Antibody Fv variants against a PAAR motif protein from Burkholderiaceae

A single tyrosine stood out among the glycines, prolines and cysteines of the site examined here, a patch of strands and loops on a PAAR motif protein from Burkholderiaceae. The binder was an antibody Fv, with VH and VL each numbered sequentially. All structures and effects came from a model that predicts and rates interfaces, and none was confirmed by experiment.

Target sequence: MRDISGRDVAREGDTTDHGGTVTEGASDYTQLGIPVALDGHLVECPKCGGTYPIIATGSMTHKGKRVAYLGDKTACGAVLMRRV

Starting design: VH: QVQLQESGPGLVKPSQTLSLTCSFSGFSSPLSNMDAGWIRQPSGKGLEWLAHINDDDDKYYNPSLKSRLTISKDTSKNQVSLKITSVTAADTAVYFCARIIGLPRALESWGQGTLVTVSS VL: DIQMTQSTSSLSASVGDRVTITCRASQSIGKYFNWYQQKPGKAVKLLIYWAYFLQSGVPSRFSGSGSGTDYTLTISSLQQEDFATYFCQQSYSNSSTFGQGTKLEIK

Modelled complex:
Amino acid sequence: MRDISGRDVAREGDTTDHGGTVTEGASDYTQLGIPVALDGHLVECPKCGGTYPIIATGSMTHKGKRVAYLGDKTACGAVLMRRV
Amino acid sequence: QVQLQESGPGLVKPSQTLSLTCSFSGFSSPLSNMDAGWIRQPSGKGLEWLAHINDDDDKYYNPSLKSRLTISKDTSKNQVSLKITSVTAADTAVYFCARIIGLPRALESWGQGTLVTVSS
Amino acid sequence: DIQMTQSTSSLSASVGDRVTITCRASQSIGKYFNWYQQKPGKAVKLLIYWAYFLQSGVPSRFSGSGSGTDYTLTISSLQQEDFATYFCQQSYSNSSTFGQGTKLEIK
């Protein structure tokens, strides 16, 4: 599940370059059993001291919400990364 | 939740420098992101954006006022400060500080505001 | 300098009404558009950011829409506590600006 630039989908449990964690995903849209993250799904951010939605910019949608990809940002500016 | 509180002099004479401080509190771990801005509102009037400072210490000012404004931060004290030089009666307003959400640059949390009156 | 225009300075409505407040930017600003609520004696409150994201703790009767130059705030069923002044803001440029405000009053 990759966008036009070859970026993989972001998922619940993925991390950020702020040390944050994606805490939400679409339960009806999974990759390898893990919910795919969408625009507006929440990310906890220890650096910014809050919870911030993903701002997805890709063209793929699930039920009218844009699918998030690795490299997309949250409202606090954190970059989505694959969980290591 | 992160909370902000403005501190200011209340009354300032014309031609003096107005100094304002914004203190951050209410976070559970050391806050490394202190993106913040200053806004003012003269009595019965709208909101006027003054300045903001981001996490990497870049500073942005209202261009109509920029020669008189200085924004700074002290992360050791969890404070952001604004100075306005050469004040006049036109600088009489309620002054607010606010925390900025980095990417949309929205004013996430505001202080209650502090009234500053410029009067002889 | 990007000008933000709220064409209506005052709006009268009754509890239960659907209310729409509009704001226009002097140039395209993408989604760098935010709504705020101000009540006397209270801190200014962020309602909507990025044109449509609801701030945490804001009731779901509030929604935002728009793109480019034209933006709207909608209150689906007005409550007594919603009587306030509403400001729009562009955060696209390094020099942000607010609209003039729209005061929502009880009819």

In the starting complex, that tyrosine, target Y52, met VH I101 and VH E108 of CDR-H3, a loop that also reached target C48, I55 and A75. Residues in and beside CDR-L2 covered target D39, G40, P53 and I55. Each mutant was made from and compared with the baseline, the best design up to that point.

(1) VL K31N, in CDR-L1, was predicted to bind better and became the baseline. Neither lysine nor asparagine made a lasting contact with the target, and the differences lay elsewhere. VH S29 gained a hydrogen bond to the target K47 backbone and contact with target C48, VH N33 shifted from target C48 to K47, and VH E108 stopped packing against target Y52. The benefit was therefore probably indirect.

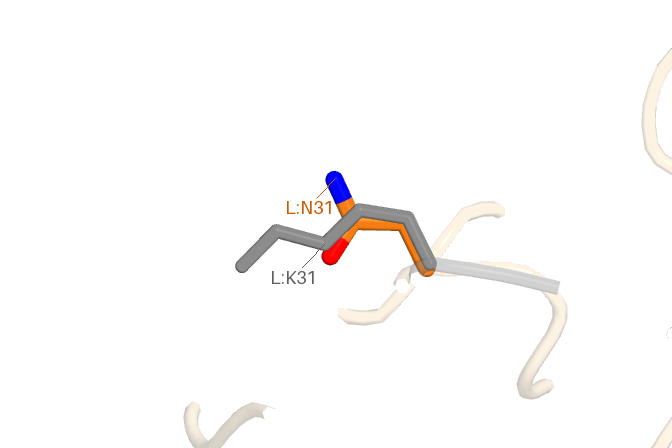
VL K31N, with the old side chain in gray and the new in orange; target residues, blue in close-ups, are too distant to appear here. Only one of the repeated predictions is pictured each time, with dashes for its possible hydrogen bonds; the discussion ignores those that don't recur across predictions.

(2) With VL Y52L, in CDR-L2, predicted binding was much weaker, and the baseline stood. The tyrosine had formed a hydrogen bond with target D39, whereas the mutant could not be placed reliably on the target. Leucine has no hydroxyl to offer an aspartate, which may explain the loss, although the missing ring could also have mattered.

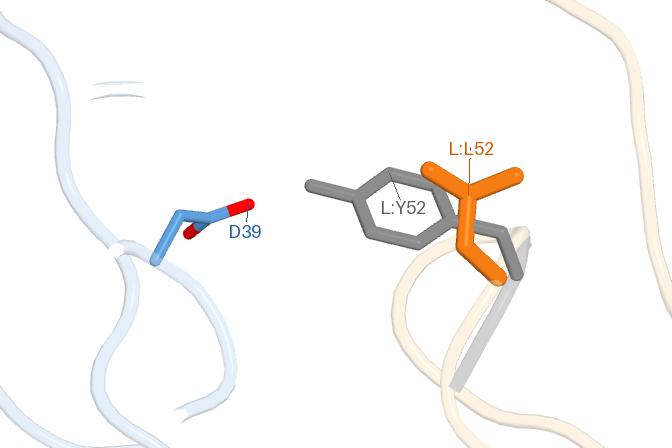
VL Y52L, shown with target D39.

(3) VL F53W, at the next CDR-L2 position, underperformed by a wide margin in silico and was set aside. The phenylalanine had rested against target G40, P53 and I55, a largely nonpolar surface suited to a flat ring. Tryptophan gave no dependable model of the complex, perhaps because its larger ring system did not fit.

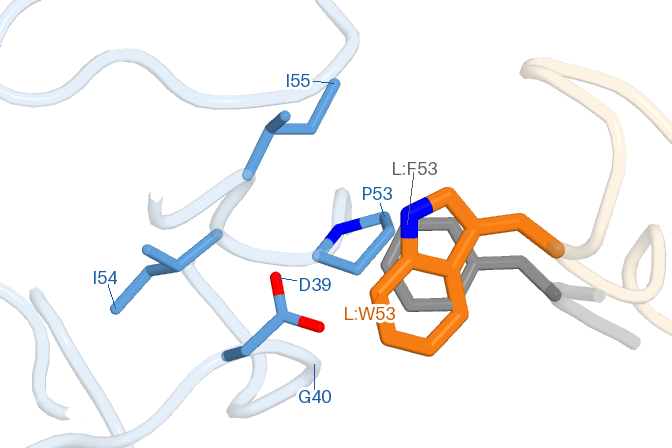
VL F53W, shown with target D39, G40, P53, I54 and I55.

(4) VH L103I, in CDR-H3, left predicted binding essentially unchanged, so leucine was kept. Both residues touched target I55 and A75 and formed a main-chain hydrogen bond with the latter. Isoleucine also reached target K73 and G77, to no evident advantage. Either aliphatic shape appeared adequate here.

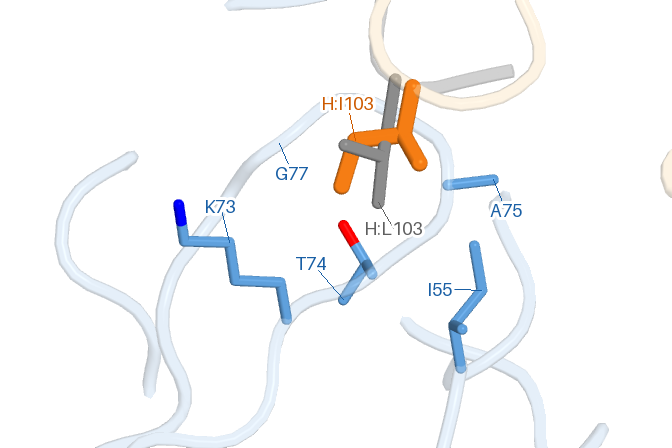
VH L103I among target I55, K73, T74, A75 and G77.

(5) The predicted effect of VL F53N was strongly negative, and the mutation was not retained. In place of the ring's contacts with target G40, P53 and I55, there was no trustworthy binding arrangement. A short, polar amide was probably a poor cover for that nonpolar surface.

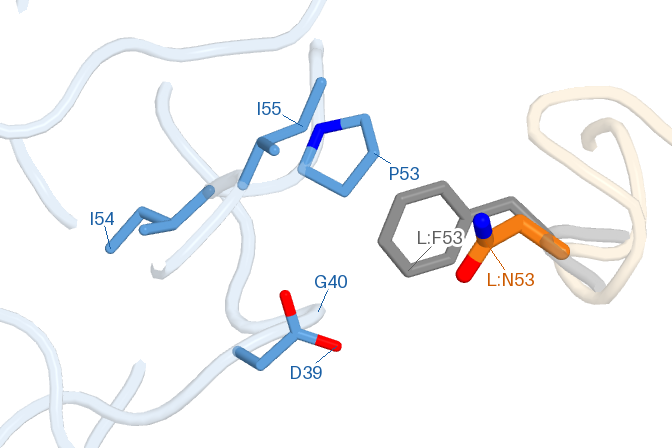
VL F53N laid onto the baseline pose, with target D39, G40, P53, I54 and I55.

(6) VL F53S was predicted to bind far worse, leaving the baseline in place. The mutant's position on the target was uncertain, so no new contacts could be assigned. Serine, small and polar, presumably left bare much of the area over target P53 and I55 that phenylalanine had covered.

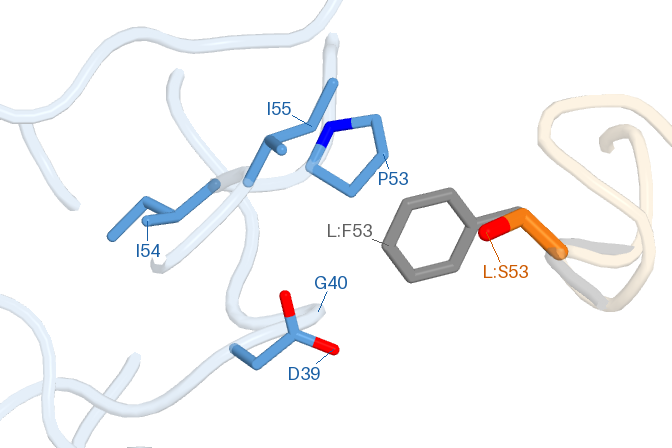
VL F53S superimposed on the baseline pose, beside target D39, G40, P53, I54 and I55.

(7) VL F53L made predicted binding much weaker and was dropped. Leucine preserved the hydrophobic character of the side chain that had faced target G40, P53 and I55, yet no convincing complex emerged. This suggested that hydrophobicity alone was insufficient and that the ring's flat face mattered.

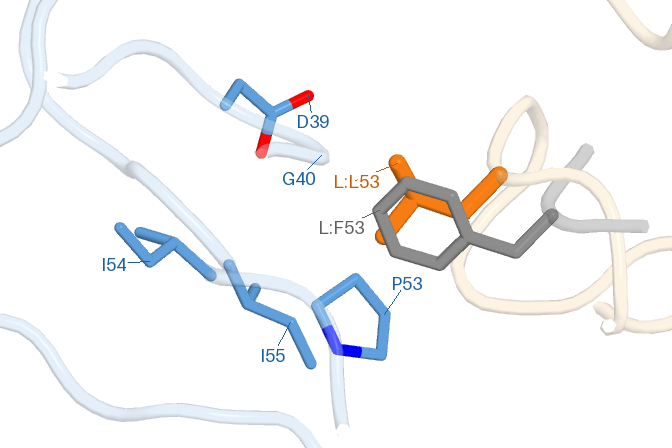
VL F53L near target D39, G40, P53, I54 and I55.

(8) VL F53V greatly underperformed the baseline in silico and was not carried forward. The model found no reliable placement for it. Valine is short and branches close to the backbone, so it probably could not span target G40, P53 and I55 as the ring had done.

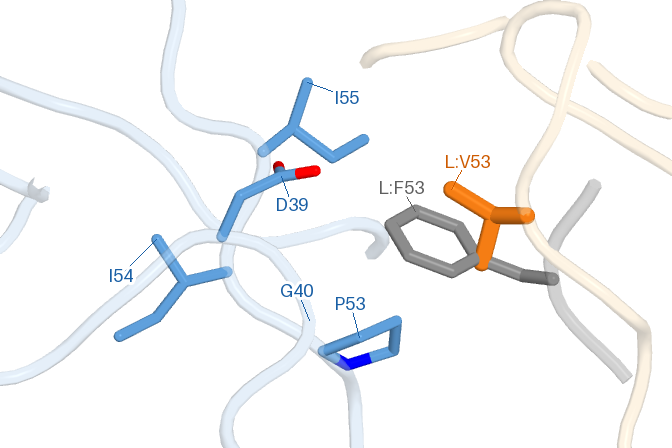
VL F53V, drawn with target D39, G40, P53, I54 and I55.

(9) For VL F53Q, the predicted effect was large and negative, and phenylalanine stayed. Glutamine has more reach than asparagine but is flexible and polar, and its complex was likewise poorly defined. Since larger, aliphatic and polar replacements had all fared badly, the surface around target P53 seemed to select for both the size and the shape of a phenyl ring.

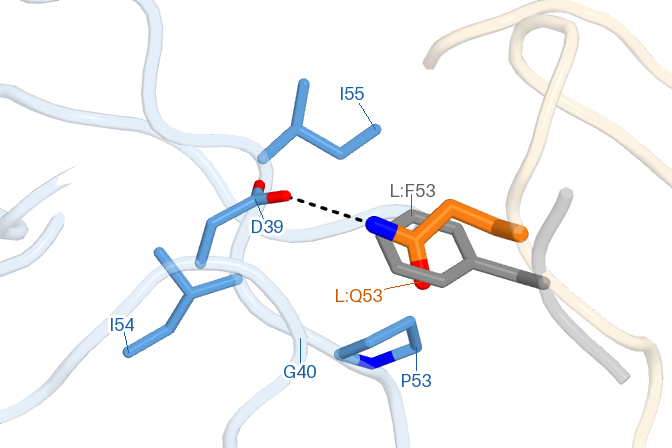
VL F53Q alongside target D39, G40, P53, I54 and I55.

(10) VH S28K, in CDR-H1, performed about as well as the baseline in silico and was not adopted. Serine had only grazed target G49, and lysine found no consistent partner. The neighboring VH S29 lost its packing against target C48 at no apparent cost. Lying at the rim of the interface, this position probably had room for a long, charged side chain.

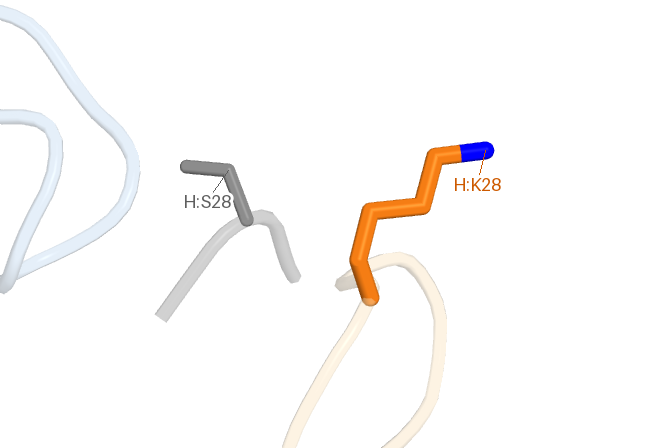
VH S28K, with the baseline binder laid onto the mutant's pose and no target residue near enough to draw.

(11) With VH D56K, in CDR-H2, predicted binding was stronger, and VL K31N + VH D56K became the baseline. Neither aspartate nor lysine engaged the target steadily, and no contact changed elsewhere, so the contacts did not explain the gain. Reversing the charge within a run of aspartates may have eased repulsion in the loop, but this remained conjecture.

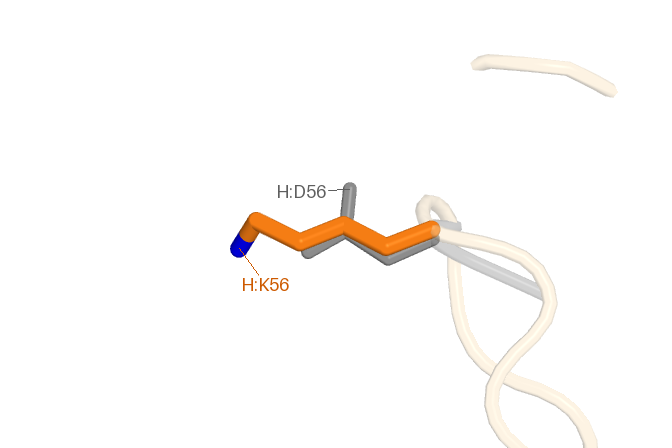
VH D56K, with no target residue close enough to be shown.

(12) VH R99W, near the start of CDR-H3, was predicted to bind much worse and was discarded. Arginine had made a hydrogen bond to the backbone of target C48, while the mutant had no credible docked position. A rigid, bulky indole probably could not put a donor where the long arginine side chain had placed one.

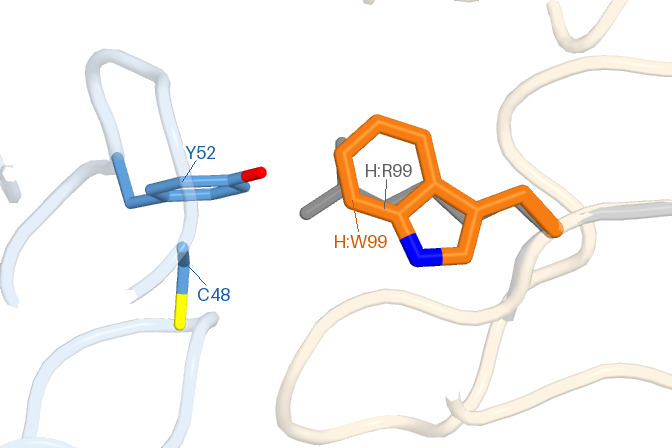
VH R99W laid onto the baseline pose, with target C48 and Y52.

(13) VH R99M had a strongly negative predicted effect, so arginine was retained. Methionine is long and flexible but cannot donate the hydrogen bond to target C48, and its complex could not be modelled with confidence. Taken with the tryptophan result, this pointed to a need for arginine's charged, hydrogen-bonding tip.

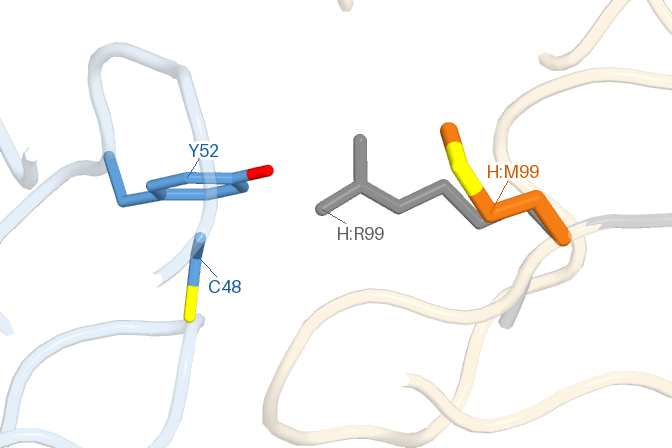
VH R99M superimposed on the baseline pose, beside target C48 and Y52.

(14) VH N33V, in CDR-H1, underperformed in silico and was not kept. Asparagine had both lain against target K47 and hydrogen-bonded to its backbone, whereas valine preserved only the packing. The salt bridge from VH D55 to the same lysine also disappeared. These polar losses apparently outweighed a new contact between VL F53 and target D39.

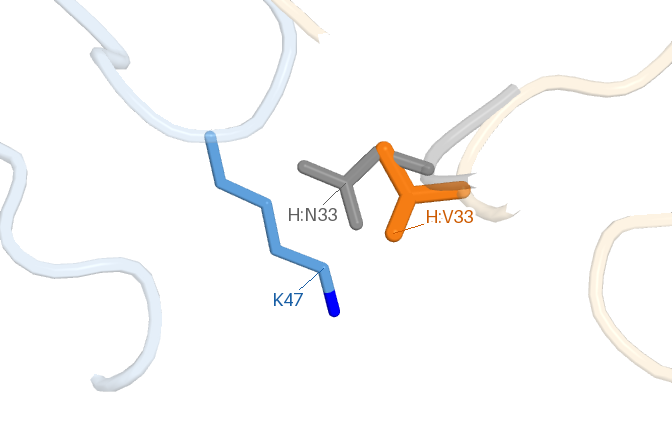
VH N33V, shown with target K47.

(15) VH L103Q weakened predicted binding, and the baseline was unchanged. Glutamine kept leucine's contacts with target I55 and A75, including the main-chain hydrogen bond, but VL F53 lost contact with target I55. Given that isoleucine had been tolerated, a polar amide may have been less suited to the nonpolar patch where CDR-H3 and CDR-L2 converged.

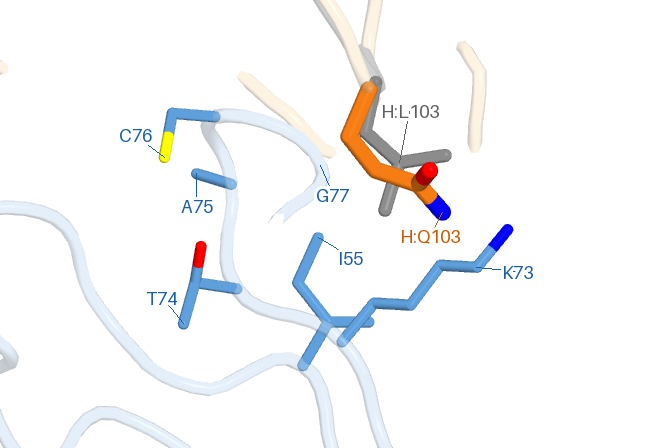
VH L103Q among target I55, K73, T74, A75, C76 and G77.

(16) VH S29D, in CDR-H1, was predicted to bind far worse and was set aside. In the baseline, serine touched target C48 and formed hydrogen bonds with the backbone of target P46, K47 and G49. The mutant yielded no reliable complex. Aspartate is larger and lacks serine's donor hydroxyl, and its negative charge was probably unwelcome near the target loop's carbonyl oxygens.

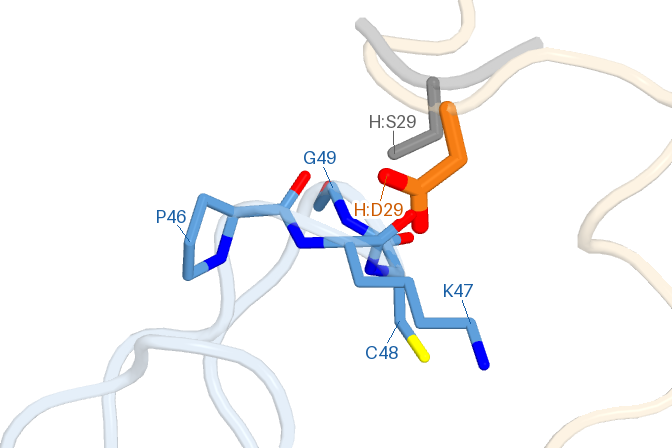
VH S29D laid onto the baseline pose, with target P46, K47, C48 and G49.

(17) VH P104V, in CDR-H3, outperformed the baseline by a wide margin in silico and replaced it. Valine kept proline's packing against target A75 and added a main-chain hydrogen bond to it. Proline lacks a backbone NH, so supplying that donor was a likely source of the gain. Nearby, VH I101 gained contact with target C76, VH E108 again packed against target Y52, and VH L103 traded its packing against target I55 and A75 for contact with target G77.

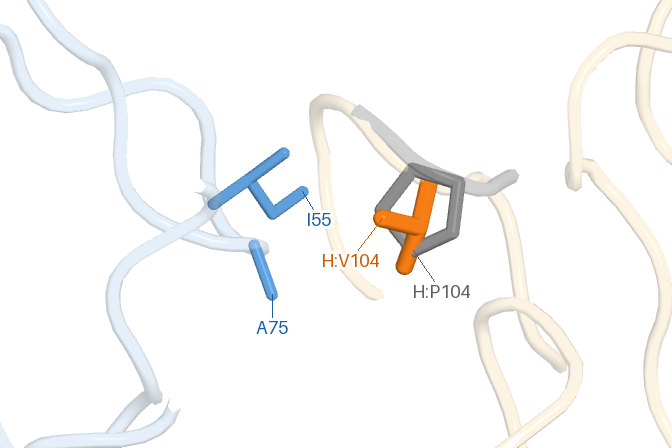
VH P104V, shown with target I55 and A75.

The best design overall was VL K31N + VH D56K + VH P104V. It had a confidently modelled interface and was predicted to bind far better than the starting Fv.

Final design: VH: QVQLQESGPGLVKPSQTLSLTCSFSGFSSPLSNMDAGWIRQPSGKGLEWLAHINDKDDKYYNPSLKSRLTISKDTSKNQVSLKITSVTAADTAVYFCARIIGLVRALESWGQGTLVTVSS VL: DIQMTQSTSSLSASVGDRVTITCRASQSIGNYFNWYQQKPGKAVKLLIYWAYFLQSGVPSRFSGSGSGTDYTLTISSLQQEDFATYFCQQSYSNSSTFGQGTKLEIK

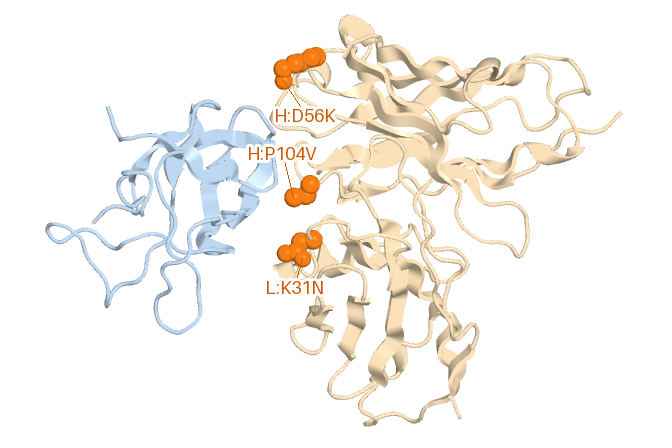
The whole final complex, with the target in pale blue, the binder in pale orange and the side chains that differ from the start as orange spheres.

Along the target segment from P46 to G49, the predictions favored side chains able to hydrogen-bond to backbone: a small serine at VH 29, asparagine at VH 33 and arginine at VH 99. VH D55 supplied a salt bridge to target K47. At target A75, they favored main-chain pairing with VH 103 and 104, with leucine or isoleucine at the former and valine, the only replacement tried for proline, at the latter. Between these regions, target Y52 was held by VH R99, I101 and E108, of which the last two were never varied.

On the VL side, the predictions favored tyrosine at VL 52, opposite target D39, and specifically phenylalanine at VL 53, over target G40, P53 and I55, with the untested VL Y49 and W50 packing alongside. Asparagine at VL 31 and lysine at VH 56 helped without steady contact. The changes to avoid, by the same predictions, were a carboxylate at VH 29, hydrophobic replacements for the hydrogen-bonding side chains at VH 33, VH 99 and VL 52, a polar residue at VH 103, proline at VH 104, and any of the tested substitutes for the phenyl ring at VL 53.